The surface covered by the binder was largely helical: a stretch rich in isoleucine and leucine, and a patch of alanine, methionine and isoleucine bordered by charged side chains. It belonged to a DUF3718 domain-containing protein from Colwellia. All complexes here were modelled, so every outcome was a prediction rather than a measurement.

The target sequence was: MMRYKAAGIASIILLLITQSYSPKVMAYNMAQNICEYVAADDKRRFRSLLKAQRIKIRSIFDEITCNGKNILFFAAASNANDVGEMIIKKLPRKVLGELVDELIIASPTLGTIAKERAG

The starting minibinder, 63 residues long, was: MREFLERELKISIKQYIQLKKDMKEPILKVFKPFAEKTLQKIKTKIQTILELLEIVEIIENNN

A model of the two together, with the target as the first chain:
């Protein structure tokens, strides 16, 4: 009378219980984490998140703002020299050349690194 | 069981369509690999529900 297959089907049904798939909310949460890691100069967690999600620093620079700044100027405002240097190493030299003068004012350290890389 | 699976199917199809639309937004362009992985998870769930509905049909036909 008892069905062992009923227990197996119930287990599969439990795995199908409705989950909220909210990728937009998760993406905004990850963007918030990126800003927090930059502010803390947390190179390890910043790199780990980018690697885990297979995202490029250039995409973050182009599309994400932290307190109204791109991640490089946010790093400058936060005195985040380790993460700031990592960002500079991944940006094209032409892009760096266009922002060096402003970056030097925001952070002499990062501005100098960017000027050397640009050329 | 059939009613539950059909409800979950409808929800999952709606989620799939919505995510495809949302992937045009800049935030999900940055996180494209994450968004694609989530899309594949929803697709796999839909396929599993369709297979379970087929099993339910076989069970009902054996009675």
């Amino acid at each position: 009378m008892m069905r062992y297959k009923a227990a197996g089907i119930a287990s599969i049904i439990l795995l199908l219980i409705t989950q909220s798939y909210s990728p937009k909310v998760m993406a905004y949460n990850m963007a918030q984490n990126i800003c927090e890691y930059v502010a803390a100069d947390d190179k390890r967690r910043f790199r780990s998140l980018l690697k885990a999600q297979r995202i490029k620093i250039r995409s973050i620079f182009d599309e994400i703002t932290c307190n109204g700044k791109n991640i490089l100027f946010f790093a400058a405002a936060s005195n985040a020299n380790d993460v700031g240097e990592m960002i500079i190493k991944k940006l094209p030299r032409k892009v760096l050349g266009e922002l060096v003068d402003e970056l030097i004012i925001a952070s002499p350290t990062l501005g100098t690194i960017a000027k050397e890389r640009a050329g | 069981m059939r009613e539950f699976l059909e409800r979950e199917l409808k929800i999952s199809i709606k989620q799939y369509i919505q995510l495809k639309k949302d992937m045009k937004e800049p935030i999900l362009k940055v996180f494209k690999p994450f968004a694609e992985k989530t899309l594949q998870k929803i697709k796999t769930k839909i396929q599993t529900i369709l297979e379970l509905l087929e099993i339910v049909e076989i069970i009902e036909n054996n009675n």

Each design was compared with its parent sequence, the best up to that point.

The first substitution was T38N, in the binder's third helix, where threonine rested against target P23. The modelled interface improved. Asparagine kept that contact and added a hydrogen bond to target Y21, probably through the longer reach of its amide, although binder I42 lost touch with that tyrosine. N38 was carried forward.

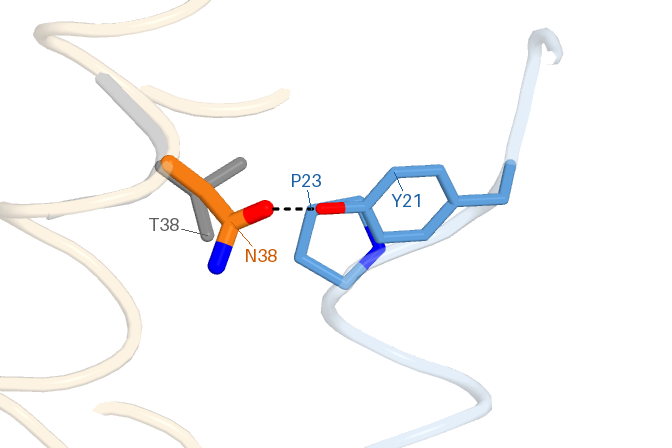
T38N beside target Y21 and P23, with the old side chain gray, the new one orange and target residues blue. In every panel, a dashed line is a polar contact in that particular model; the text goes by what most predictions agree on, which may be fewer bonds.

L28F changed a second-helix leucine that only grazed target P23, K24 and A27. It was predicted to be beneficial and joined the parent sequence. The larger ring settled against target K24 and A27, apparently filling space that leucine left open. Nearby, binder E25 gained a hydrogen bond to target Y28, and binder K29 a salt bridge to target E63.

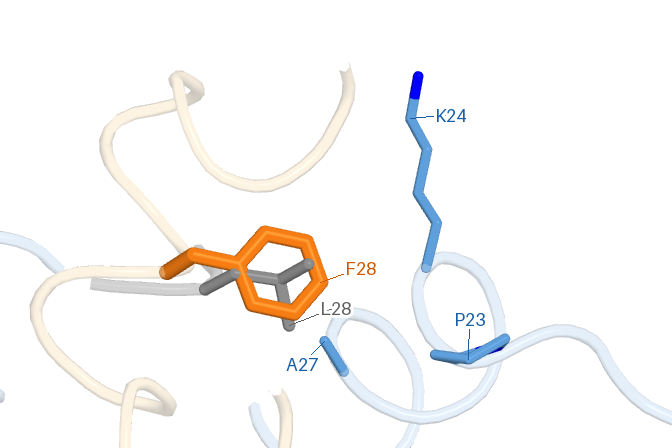
L28F with target P23, K24 and A27.

In the same helix, V30I enlarged a valine nestled among target S59, I60, E63 and I64. This design ranked far worse. Isoleucine touched target I55 instead of I60, and binder F31 lost contact with target I64, suggesting that even one extra carbon disturbed the neighbouring packing.

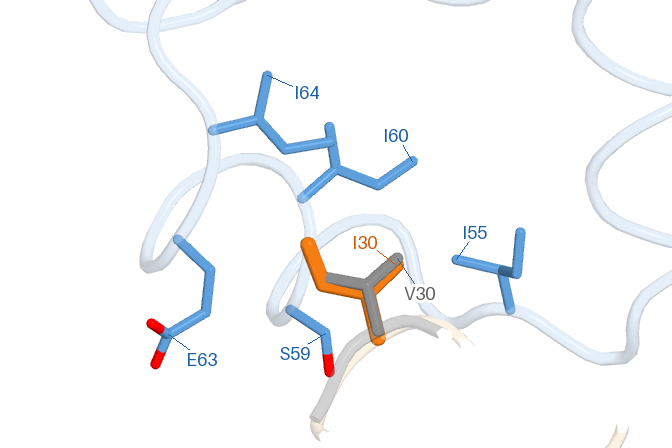
V30I among target I55, S59, I60, E63 and I64.

V30P put proline in place of that same closely surrounded valine. The predicted loss was large. Proline still met target S59, E63 and I64 but not I60, and the hydrogen bond from binder E25 to target Y28 disappeared. Its ring and constrained backbone may have been a poor match for a site that fitted valine.

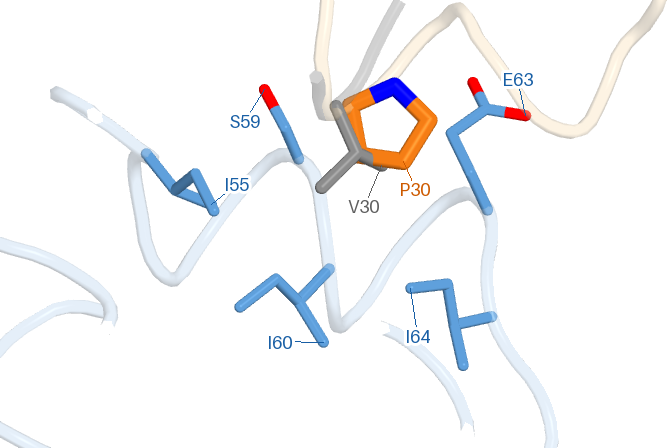
V30P among target I55, S59, I60, E63 and I64.

V30N exchanged the valine, with its hydrophobic contacts to target I60 and I64, for a polar residue. Predicted affinity was much lower, and the binder could not be placed reliably. Burying an amide there would probably be costly; together, these substitutions suggested that both valine's shape and its nonpolar character mattered.

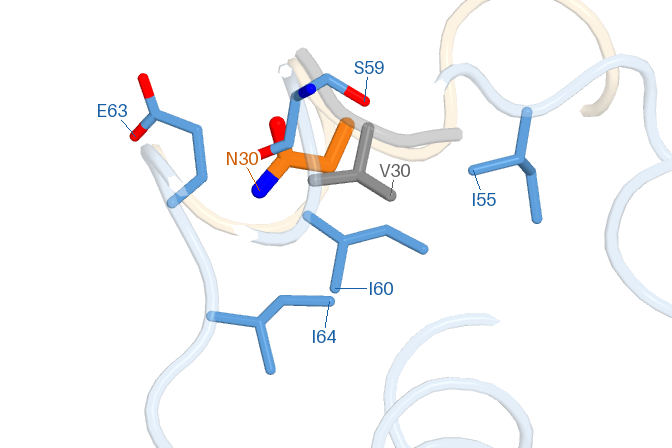
V30N laid onto the parent's pose, with target I55, S59, I60, E63 and I64.

The next design combined I27A and E57F. Binder I27, in the second helix, lay against target A27 and Y28, while binder E57, in the third, had no lasting contact. The pair was predicted to be strongly deleterious, and no dependable pose emerged. Lost isoleucine packing was a plausible cause, but neither substitution was tested alone.

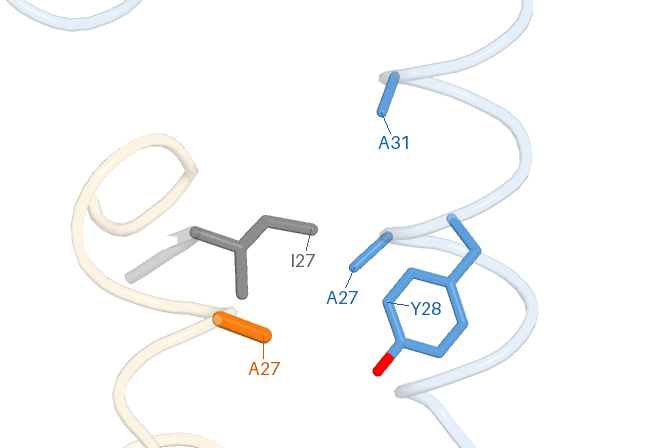
Binder I27A near target A27, Y28 and A31.

N38D placed a charge where asparagine had touched target P23 and hydrogen-bonded to target Y21. The modelled interface deteriorated sharply. Aspartate lost the bond and only brushed P23, and a new contact between binder I59 and target Y4 did not compensate. The site may have needed a suitably placed hydrogen-bond donor, or tolerated a partly buried charge poorly.

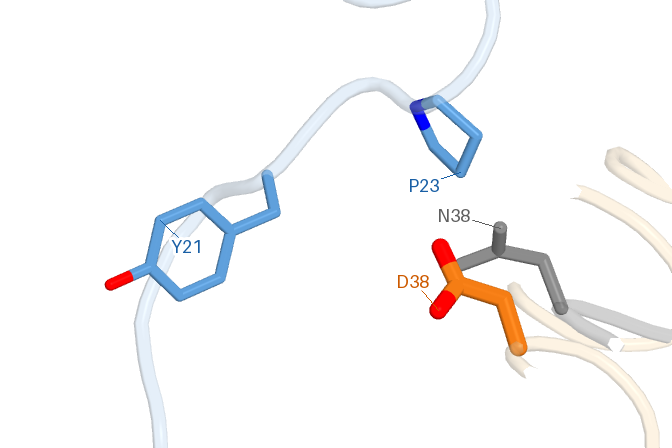
N38D beside target Y21 and P23.

P26S and F31I came together. Binder P26, in the second helix, scarcely reached target E63, whereas F31, in the following loop, sat among target A27, M30, A31, I34, I55 and I64. The design ranked far below the parent sequence, with an uncertain binding position. Removing the ring seemed the likelier cause, though losing the rigid proline could also have contributed.

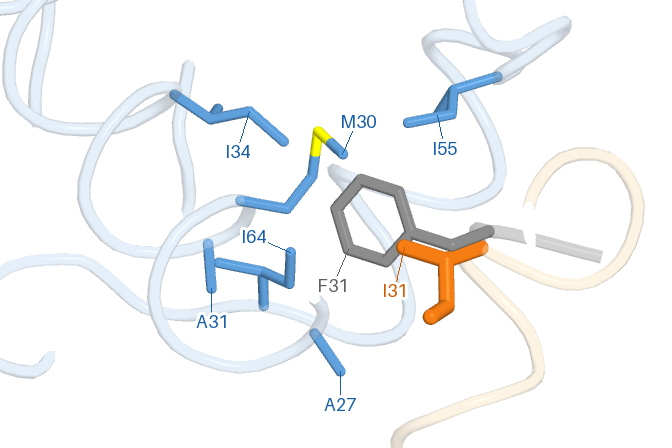
F31I with target A27, M30, A31, I34, I55 and I64.

F31L alone replaced the ring in that hydrophobic pocket. Predicted affinity was lower. Leucine retained target A27, M30 and I55 but lost A31, I34 and I64, the last now touched by binder I27. Being hydrophobic was apparently not enough without the ring's size and reach.

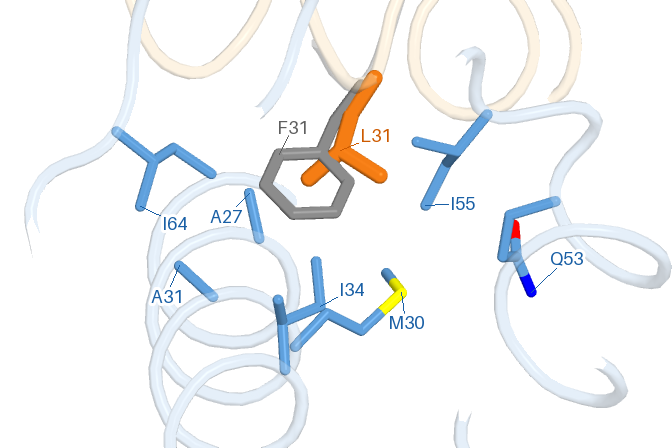
F31L with target A27, M30, A31, I34, Q53, I55 and I64.

E25P altered the loop before the binder's second helix, where glutamate formed a salt bridge with target K24 and a hydrogen bond with target Y28. A large predicted loss followed, and the complex had no trustworthy arrangement. Proline could supply neither interaction and might also have distorted the loop.

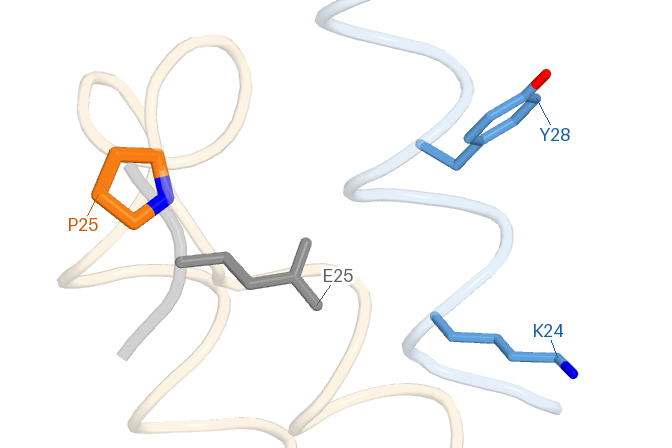
E25P near target K24 and Y28.

In the binder's first helix, F4D replaced a ring that leaned on target I13 and I17. It was predicted to be neutral, and the parent sequence stayed. Aspartate made no stable contact, which implied that this hydrophobic packing contributed little.

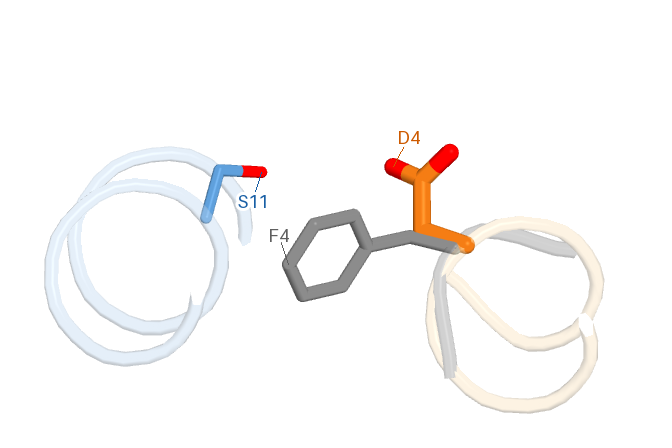
F4D near target S11, with the old binder laid onto the new pose.

K45V shortened a third-helix lysine that lay against target L16. The design ranked about the same and was not kept. The pose shifted, valine met target L14, and binder M1 and F4 lost contacts with target isoleucines. This end of the interface seemed to allow more than one arrangement.

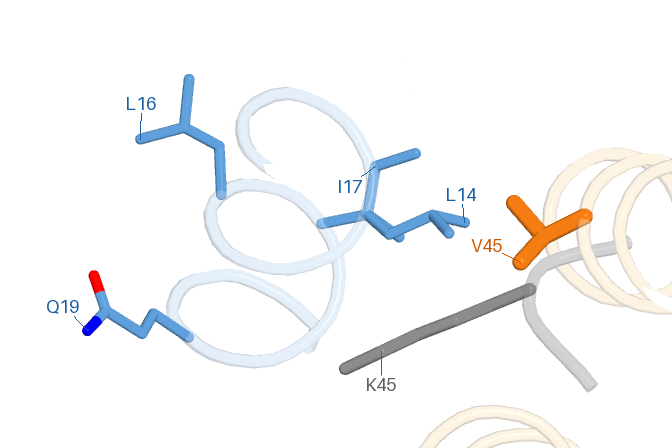
K45V with target L14, L16, I17 and Q19.

Another design paired F4M with P33H. The phenylalanine had touched target I13 and I17, and the proline, early in the third helix, target R54. The result was a predicted gain, and both entered the parent sequence. Methionine kept I13, while histidine reached target Q53 as well as R54. Binder E8 also gained hydrogen bonds to target T18, and binder M1 a contact with target I9. Histidine's broader contact may have helped, but the credit could not be divided.

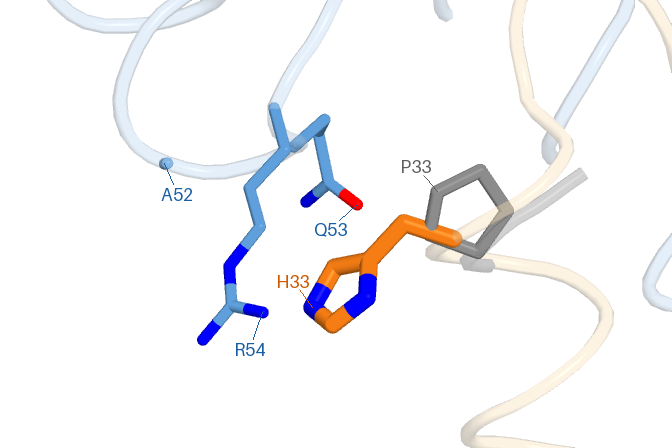
P33H beside target A52, Q53 and R54.

F28L restored leucine where the ring rested on target K24 and A27. The modelled interface deteriorated. Leucine again made only glancing contact, binder K29 lost its packing against target E63, and binder E8 its bonds to target T18. This supported the inference that the ring filled useful space.

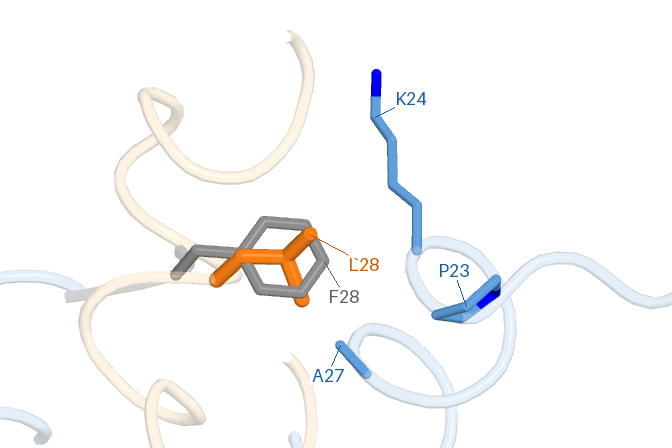
F28L with target P23, K24 and A27.

F34R changed a third-helix ring that covered target P23, M26, M30 and Q53. Predicted affinity was far lower. Arginine kept both methionines and hydrogen-bonded to Q53, but neither it nor binder N38 retained target P23. A new polar bond probably could not repay the cost of putting a charge on this mostly nonpolar patch.

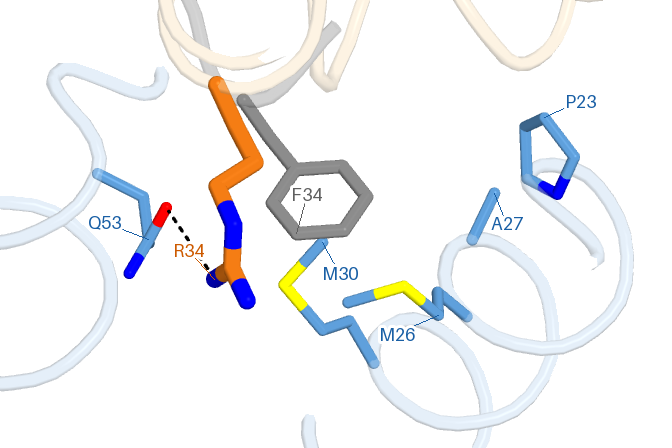
F34R with target P23, M26, A27, M30 and Q53.

H33P and F34M together replaced the histidine against target Q53 and R54 and the neighbouring ring over target P23, M26, M30 and Q53. The combination was predicted to be deleterious. Proline kept R54, and methionine held the hydrophobic contacts and added target A27, but both lost Q53. Binder E8 and I11 also parted from target T18. These losses may have explained the result, though neither substitution was isolated.

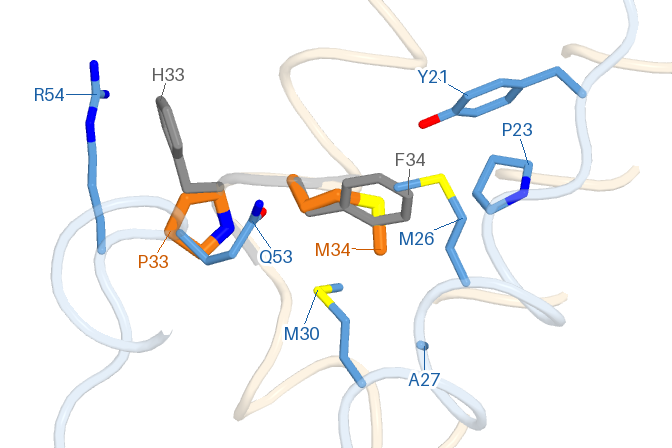
F34M and H33P with target residues including P23, M26, M30, Q53 and R54.

The best design overall carried F4M, L28F, P33H and T38N. It ranked far better than the start, with a confidently predicted interface.

Its sequence was: MREMLERELKISIKQYIQLKKDMKEPIFKVFKHFAEKNLQKIKTKIQTILELLEIVEIIENNN

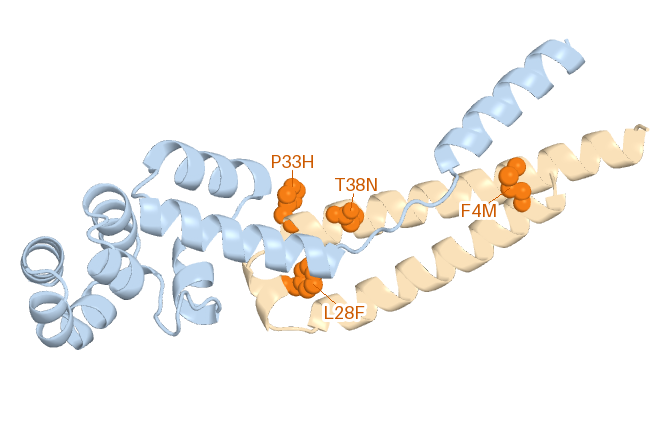
The final complex, with the target pale blue, the binder pale orange and side chains that differ from the start as orange spheres.

For this target, the predictions favored a closely fitted hydrophobic core on the binder: phenylalanine at 28, 31 and 34, valine at 30, and probably isoleucine at 27. Around it, they favored glutamate at 25 facing target K24, asparagine at 38 bonding to target Y21, and possibly histidine at 33 beside target Q53 and R54. Binder positions 4 and 45 appeared more forgiving. The changes to avoid, by these predictions, were leucine at 28 or 31, a larger or polar residue at 30, proline at 25 or 30, arginine at 34 and aspartate at 38.